# Side-chain replacements in a nanobody directed at the molecular chaperone Tir

The site on the molecular chaperone Tir from Verrucomicrobiota posed a problem of mixed chemistry. Its strands carried aliphatic side chains, while the adjoining loops and helix presented acidic and small polar residues. A binder had to cover nonpolar surface without stripping water from polar groups and leaving them unpaired.

Target sequence, possibly one domain of the protein: METLKQYLATLKNTLGLDKLELNDDNQTYLLFDDIILVQITYKDDDSVELLAKLGVVDADNEALYQRIMEANLFWNGTEGAILSMDPVSQSIELVRRELMPDIPDYKFFEKRIESFVNVAEHWIKTIAEESGSEANAAVGMQI

Starting nanobody (VHH) sequence: EVQLVESGGGVVQPGGSLRLSCVASRIIVRRHPMAWYRQTPGNQRDWLATIRPDGSINYADSVKGRFTVSRDNAKNTVYLQMNSLRPEDTALYYCRDLLWGYWGQGTLVTVSS

The predicted pose of the binder on its target:
Amino acid sequence: METLKQYLATLKNTLGLDKLELNDDNQTYLLFDDIILVQITYKDDDSVELLAKLGVVDADNEALYQRIMEANLFWNGTEGAILSMDPVSQSIELVRRELMPDIPDYKFFEKRIESFVNVAEHWIKTIAEESGSEANAAVGMQI
Amino acid sequence: EVQLVESGGGVVQPGGSLRLSCVASRIIVRRHPMAWYRQTPGNQRDWLATIRPDGSINYADSVKGRFTVSRDNAKNTVYLQMNSLRPEDTALYYCRDLLWGYWGQGTLVTVSS
Repeated sequence: METLKQYLATLKNTLGLDKLELNDDNQTYLLFDDIILVQITYKDDDSVELLAKLGVVDADNEALYQRIMEANLFWNGTEGAILSMDPVSQSIELVRRELMPDIPDYKFFEKRIESFVNVAEHWIKTIAEESGSEANAAVGMQI
Repeated sequence: EVQLVESGGGVVQPGGSLRLSCVASRIIVRRHPMAWYRQTPGNQRDWLATIRPDGSINYADSVKGRFTVSRDNAKNTVYLQMNSLRPEDTALYYCRDLLWGYWGQGTLVTVSS
């Protein structure tokens, strides 16, 4: 936990933020471009989890779900993260978990964040483009 | 964290009008696709309309011509103007953020004589 707190303090200064610190649930948040919200959670096993919500996908959009499944194969489309669906929100989520010892210094931590944000941005755009169809998906946007 | 708060629901006679509001916090409504849904007891939530960041809007056939979506970026608010209301429009109305998937708690609309 102390190592992650040090990395977050350095990242706060690097990004010019007023505040970046873990809350009572051991979580903090980064927001890029008003659309890329990265949740950072410290876990009891001395790991860090990154999570971003990427957009709601209609249940009948089989082609997009197939692309998501294919991207997870050997992490080919995720750079070490995983794409999943939150059944409550029905938003596609990007998640990566790493043990803190596998992040040996701040430079590695910064690159992990950068990689995760870039992948999240790519998938937000991809989901928006393939889910941005209008009237022909009107019924399929029901939950 | 993120909150969507609907308001403006109430009781109205058939043929009447209501304007619903959805005030967002920790979401910039100009940057997120936002949608309206409704739910009657025993049924799933039905999609009504979506407004997208580029300003494009789609409506379900059941409300097209009677309902209008708009937003006020300065107030971070999305609106649903409902005209020519019918008894079958009686439902709990929800606002939803389609980027992160958050729902509001809903506002009740009752159309009765």

All structures and effects on binding were computed, and none was measured. Residues were numbered sequentially along each chain, without an antibody numbering scheme.

In the starting model, binder Ile28, Arg31 and His32 of CDR1 met the target loop at Asp33 and Asp34. Binder Arg96, Leu98, Leu99 and Trp100 of CDR3 lay against the strands. Each step was made on the current lead, the best design up to that point, and compared with it.

## 1. R30S

R30S was predicted to improve binding and was carried forward. Neither arginine nor serine at this CDR1 position made a persistent contact with the target. Binder Trp47 gained packing against target Glu134, but the local contacts did not explain the gain.

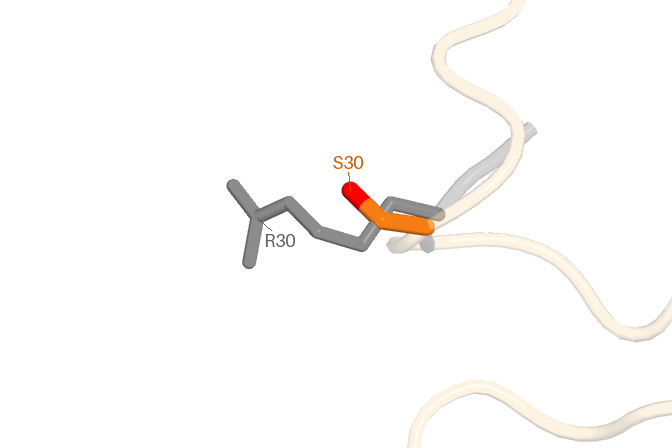
R30S, with the old side chain gray and the new one orange; target residues, blue in the close-ups, were too distant to be drawn here. Dashes in these pictures mark polar contacts in a single prediction; only those that persist from model to model count as bonds in the text.

## 2. R96L

With R96L, the modelled hold on the target was far looser, and the replacement was discarded. Binder Arg96 in CDR3 had rested against target Val56 and hydrogen-bonded to the backbone of target Ser89. The leucine variant could not be placed reliably. A branched, wholly nonpolar side chain may have been ill suited to a position near polar backbone.

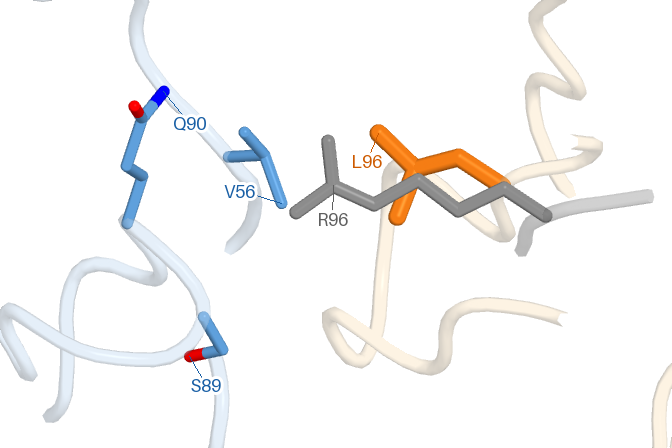
R96L beside target Val56, Ser89 and Gln90.

## 3. L99I

After L99I, the binder was predicted to hold the target more loosely than the current lead did. Binder Leu99 in CDR3 had touched target Ile35 and Ile124. Isoleucine kept the backbone hydrogen bond to target Gly55 and added one to target Ser91, but lost Ile124. Branching nearer the backbone probably fitted the space between strand and helix less well, and leucine was retained.

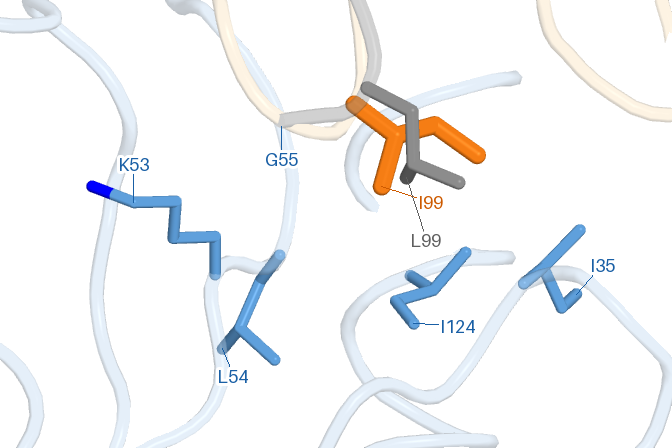
L99I among target Ile35, Leu54, Gly55 and Ile124.

## 4. L99F

Under the L99F variant, interaction with the target was computed to be strongly disfavoured. No dependable binding geometry emerged, so Leu99 stayed. The space beside target Ile35 and Ile124 may have been too confined for a rigid aromatic ring, despite its hydrophobicity.

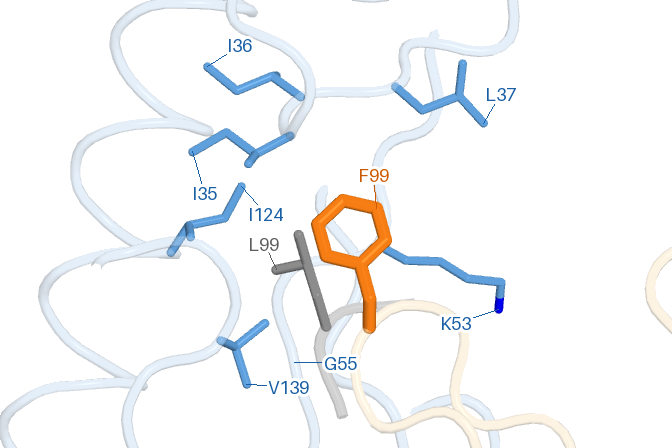
L99F near target Ile35, Leu37, Gly55 and Ile124.

## 5. Y59F, L98Y and Y102I

Together, Y59F, L98Y and Y102I made predicted binding weaker and were dropped. In CDR3, Tyr98 preserved leucine's packing and backbone pairing with target Val56 and added a hydrogen bond to target Asp58, while Ile102 lost a marginal contact with target Lys53. Binder position 59 in CDR2 remained off the interface.

The nanobody also shifted. Its Arg31 moved from target Asp34 to Ile35 and its Pro33 reached target Ala128, but its His32 lost the bond to the Asp34 backbone and its Trp47 left target Glu134. These losses may have outweighed the gains, although no single replacement could be blamed.

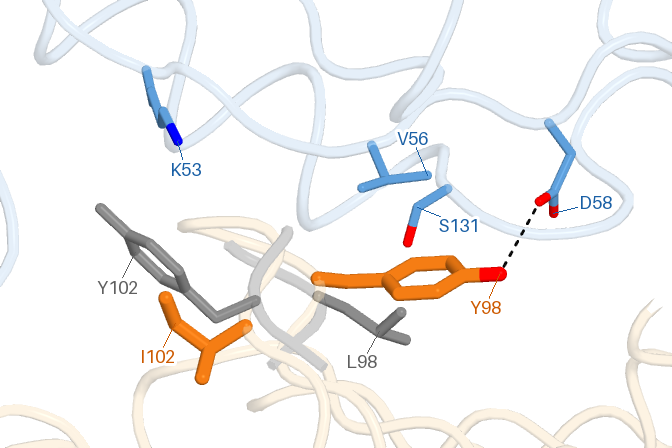
L98Y and Y102I with target Lys53, Val56, Asp58 and Ser131.

## 6. Y59E and L98K

Y59E with L98K was predicted to improve binding, and both entered the current lead. In a shifted pose, binder Lys98 maintained the contacts with target Val56 and formed a salt bridge with target Glu134. Lysine plausibly suited this position because its methylene groups could cover valine while its amine reached a carboxylate. Binder Glu59 made no lasting contact, but its contribution was not tested separately.

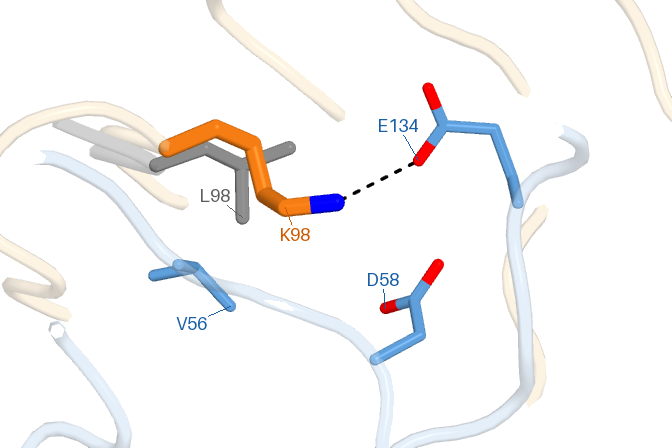
L98K with target Val56, Asp58 and Glu134.

## 7. H32R

After H32R, the binder was expected to hold the target more tightly than the current lead did, and the replacement was kept. Like histidine, arginine at this CDR1 position hydrogen-bonded to the backbone of target Asp34, so the benefit seemed to come from an accompanying change of pose. Binder Arg31 gained a salt bridge with Asp34, and binder Pro33 and Arg52 settled against Ala128 and Glu129 of the target helix. In exchange, binder Leu99 lost a backbone hydrogen bond to target Ser91, and binder Trp100 lost its bond to target Ile35 and its packing against target Lys53.

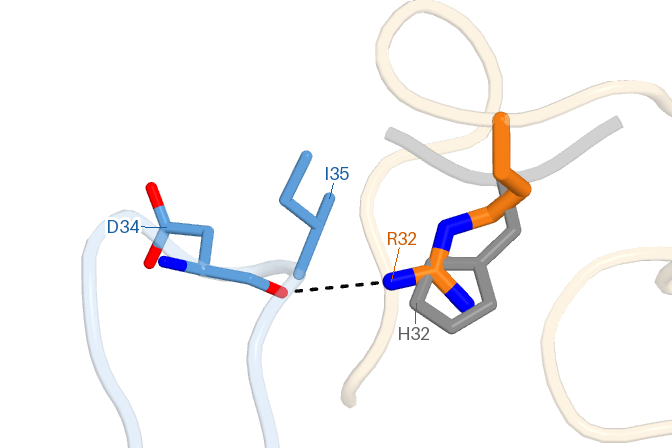
H32R beside target Asp34 and Ile35.

## 8. V29I and R96Q

Under V29I and R96Q, the computed interaction was essentially unaffected, and the current lead stood. Binder position 29 in CDR1 did not engage the target with either side chain. Binder Gln96 only grazed target Val56, which suggested that arginine's charge and closer packing were dispensable in this background.

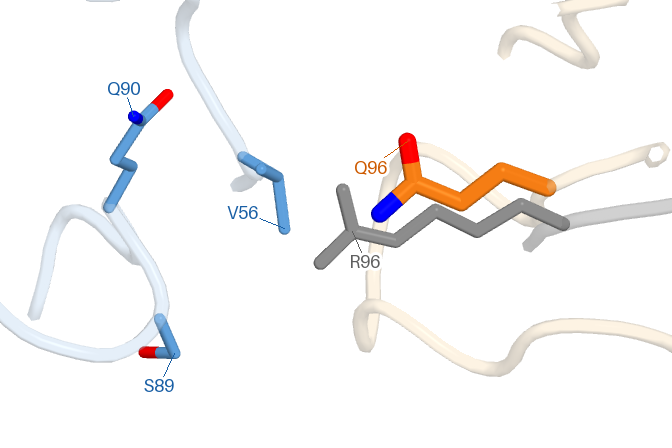
R96Q beside target Val56, Ser89 and Gln90.

## 9. P33F, L99A and G101S

The combination of P33F, L99A and G101S was predicted to disfavour interaction strongly and was set aside. Binder Pro33 had contacted target Ala128, Leu99 had nestled among target Ile35, Leu54 and Ile124, and Gly101 had brushed target Val56. The variant had no well-defined pose. Crowding at the helix, lost hydrophobic packing and an altered CDR3 conformation were all possible causes.

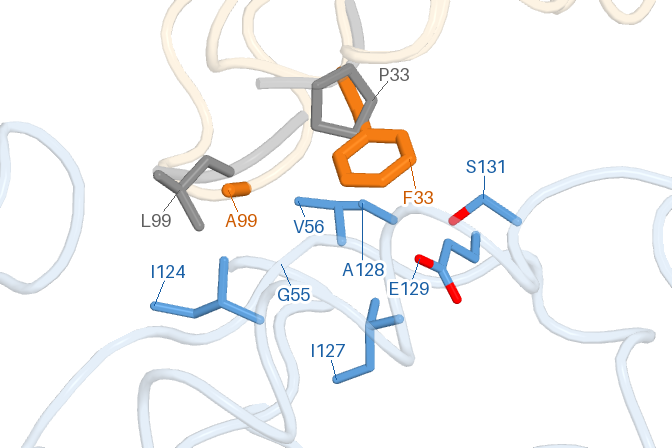
L99A and P33F, laid onto the earlier pose, with target Gly55, Val56, Ile124 and Ala128.

## 10. L99R

L99R made predicted binding far weaker and was rejected. The variant could not be positioned with confidence. Arginine would have brought a charge among target Ile35, Leu54 and Ile124, where the cost of removing its water probably went unrepaid.

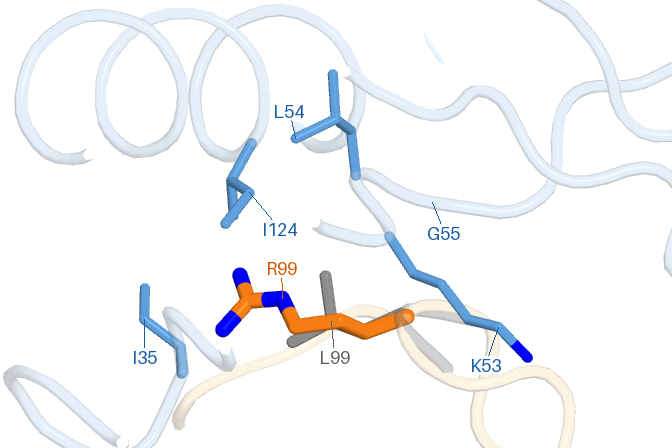
L99R, laid onto the earlier pose, with target Ile35, Leu54 and Ile124.

## 11. I57T and K98L

I57T with K98L was computed to weaken binding greatly, and neither was kept. Binder Leu98 preserved the contacts with target Val56 but could not supply lysine's salt bridge, which in the current lead ran to target Asp58. Binder position 57 in CDR2 had no stable contact before or after. As in step 6, the result pointed to the value of a positive charge at position 98, although an indirect effect of I57T could not be excluded.

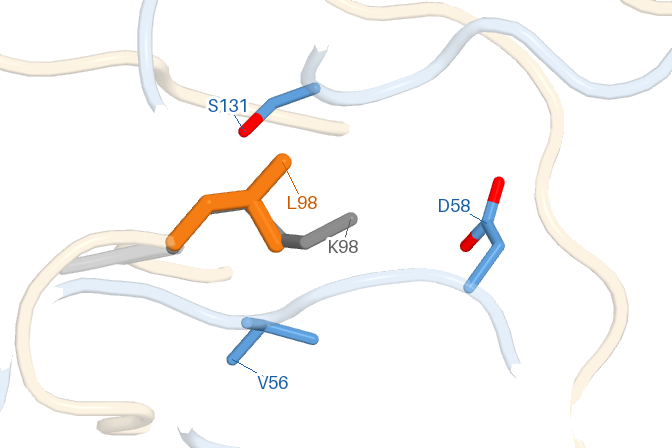
K98L with target Val56, Asp58 and Ser131.

## 12. L99V

With L99V, the modelled hold was far looser, so leucine again remained. Valine still touched target Ile35 and Ile124 and paired with the Gly55 backbone, but fell short of Leu54. Binder Trp100 regained its hydrogen bond to target Ile35, whereas binder Arg31 lost its bond to the Asp33 backbone and binder Arg52 lost contacts with target Glu129 and Ser131. The shorter side chain apparently underfilled its space and unsettled the other loops.

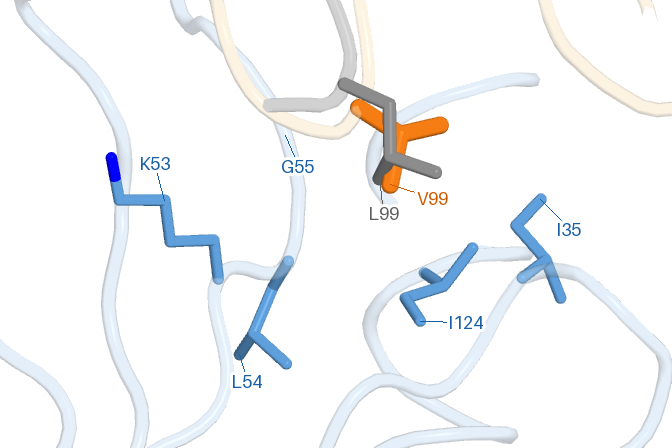
L99V among target Ile35, Leu54, Gly55 and Ile124.

## 13. R31Y, R52K and R96S

After R31Y, R52K and R96S, the binder was predicted to hold the target much more loosely than the current lead did, and the set was discarded. Binder Tyr31 lay against target Asp34 and Ile35 in place of salt bridges to Asp33 and Asp34. In CDR2, Arg52 had hydrogen-bonded to the backbone of target Ala128 and Ser131, whereas lysine bonded only to that of Glu129. Binder Ser96 did not reach target Val56. Lysine may have been a poor substitute for the broad guanidinium group, but the effects were not separated.

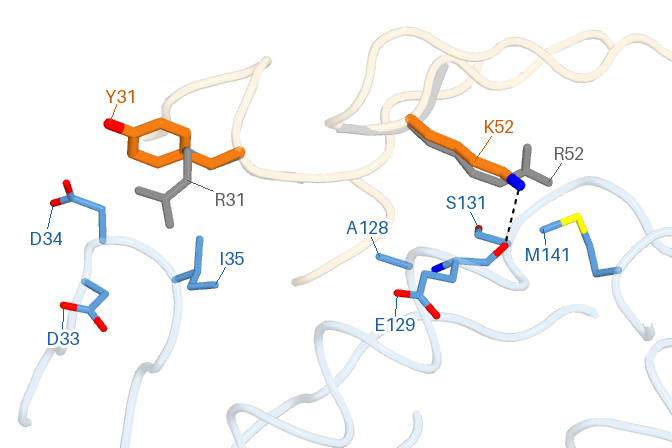
R52K and R31Y with target Asp33, Asp34, Ile35, Ala128, Glu129 and Ser131.

## 14. R52S and K98S

Under R52S and K98S, interaction was computed to be heavily disfavoured, and the current lead was unchanged. No reliable complex was obtained. Serine was probably too short to replace either the bonds from binder Arg52 to the end of the target helix or the salt bridge from binder Lys98 to target Asp58.

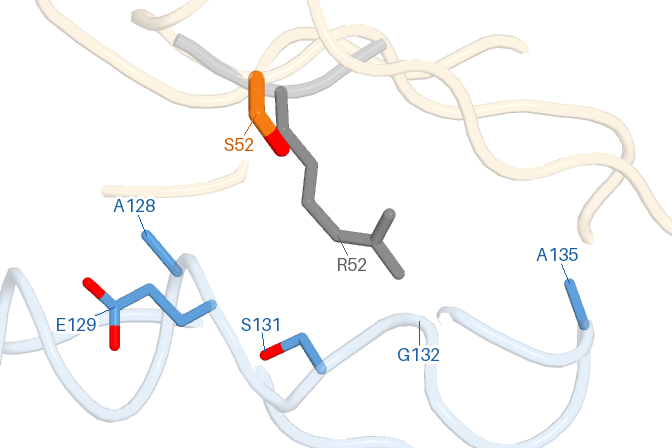
R52S near target Ala128, Glu129, Ser131 and Gly132.

## 15. R31N, N58H and R96Q

R31N, N58H and R96Q together made predicted binding stronger, and all were carried forward. Binder Asn31 gave up the salt bridges to target Asp33 and Asp34 and rested against Ile35. In CDR2, His58 only skimmed target Ser131, where asparagine had bonded to the backbone and touched Gly132. Binder Gln96 again grazed target Val56.

Meanwhile, binder Trp47, Thr50 and Arg52 gained packing against target Ser133, Ser131 and Glu130, respectively. Closer seating along this segment may have outweighed the lost polar contacts, though no individual replacement could be credited.

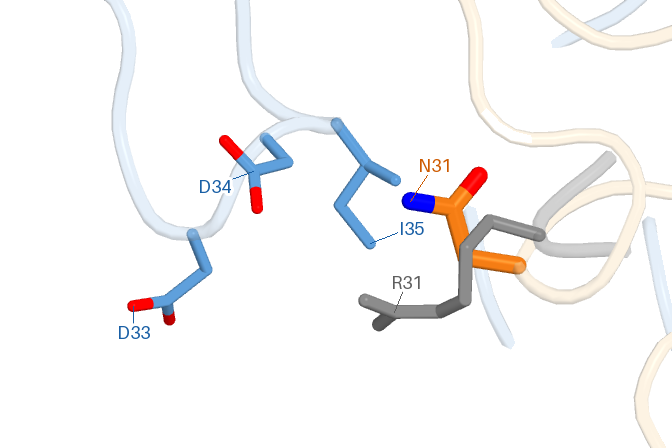
R31N beside target Asp33, Asp34 and Ile35.

## The resulting design and the target's preferences

The best design came from step 15 and carried R30S, R31N, H32R, N58H, Y59E, R96Q and L98K. It had a confidently modelled interface and was predicted to bind far better than the starting nanobody.

Final sequence: EVQLVESGGGVVQPGGSLRLSCVASRIIVSNRPMAWYRQTPGNQRDWLATIRPDGSIHEADSVKGRFTVSRDNAKNTVYLQMNSLRPEDTALYYCQDKLWGYWGQGTLVTVSS

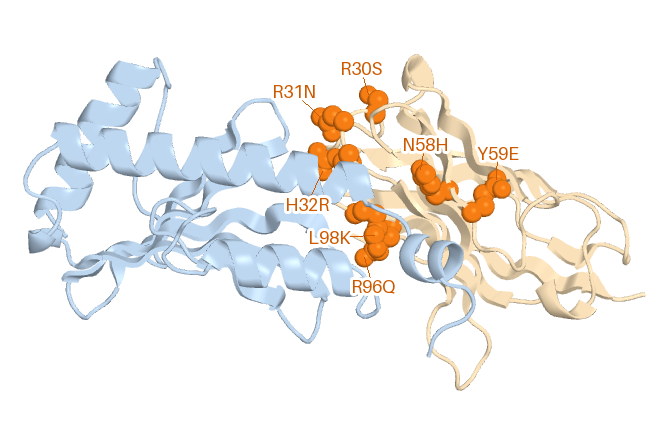
The whole final complex, with the target pale blue, the binder pale orange and the side chains that differed from the start as orange spheres.

The predictions favoured a CDR3 that paired its backbone with target Gly55 and Val56 and placed leucine at position 99, among target Ile35, Leu54 and Ile124. Beside it, binder Trp100, which was never varied, covered target Leu31, Ile35 and Leu37. Position 98 appeared best served by lysine, long enough to cross target Val56 and reach Asp58, which also accepted a hydrogen bond from framework Tyr37.

Around this core, the favoured designs had arginine at binder positions 32 and 52, donating hydrogen bonds to the target backbone, and the small polar serine at position 30. Binder Pro33, Trp47, Thr50 and Pro53 supplied packing along the end of the helix and the following loop. Neutral amides were accepted at positions 31 and 96, so not every target carboxylate needed a countercharge.

The predictions argued against β-branched, aromatic or charged replacements at position 99 and against leucine at position 96. Removing Arg52 or Lys98 was also disfavoured, although that evidence came only from combined replacements.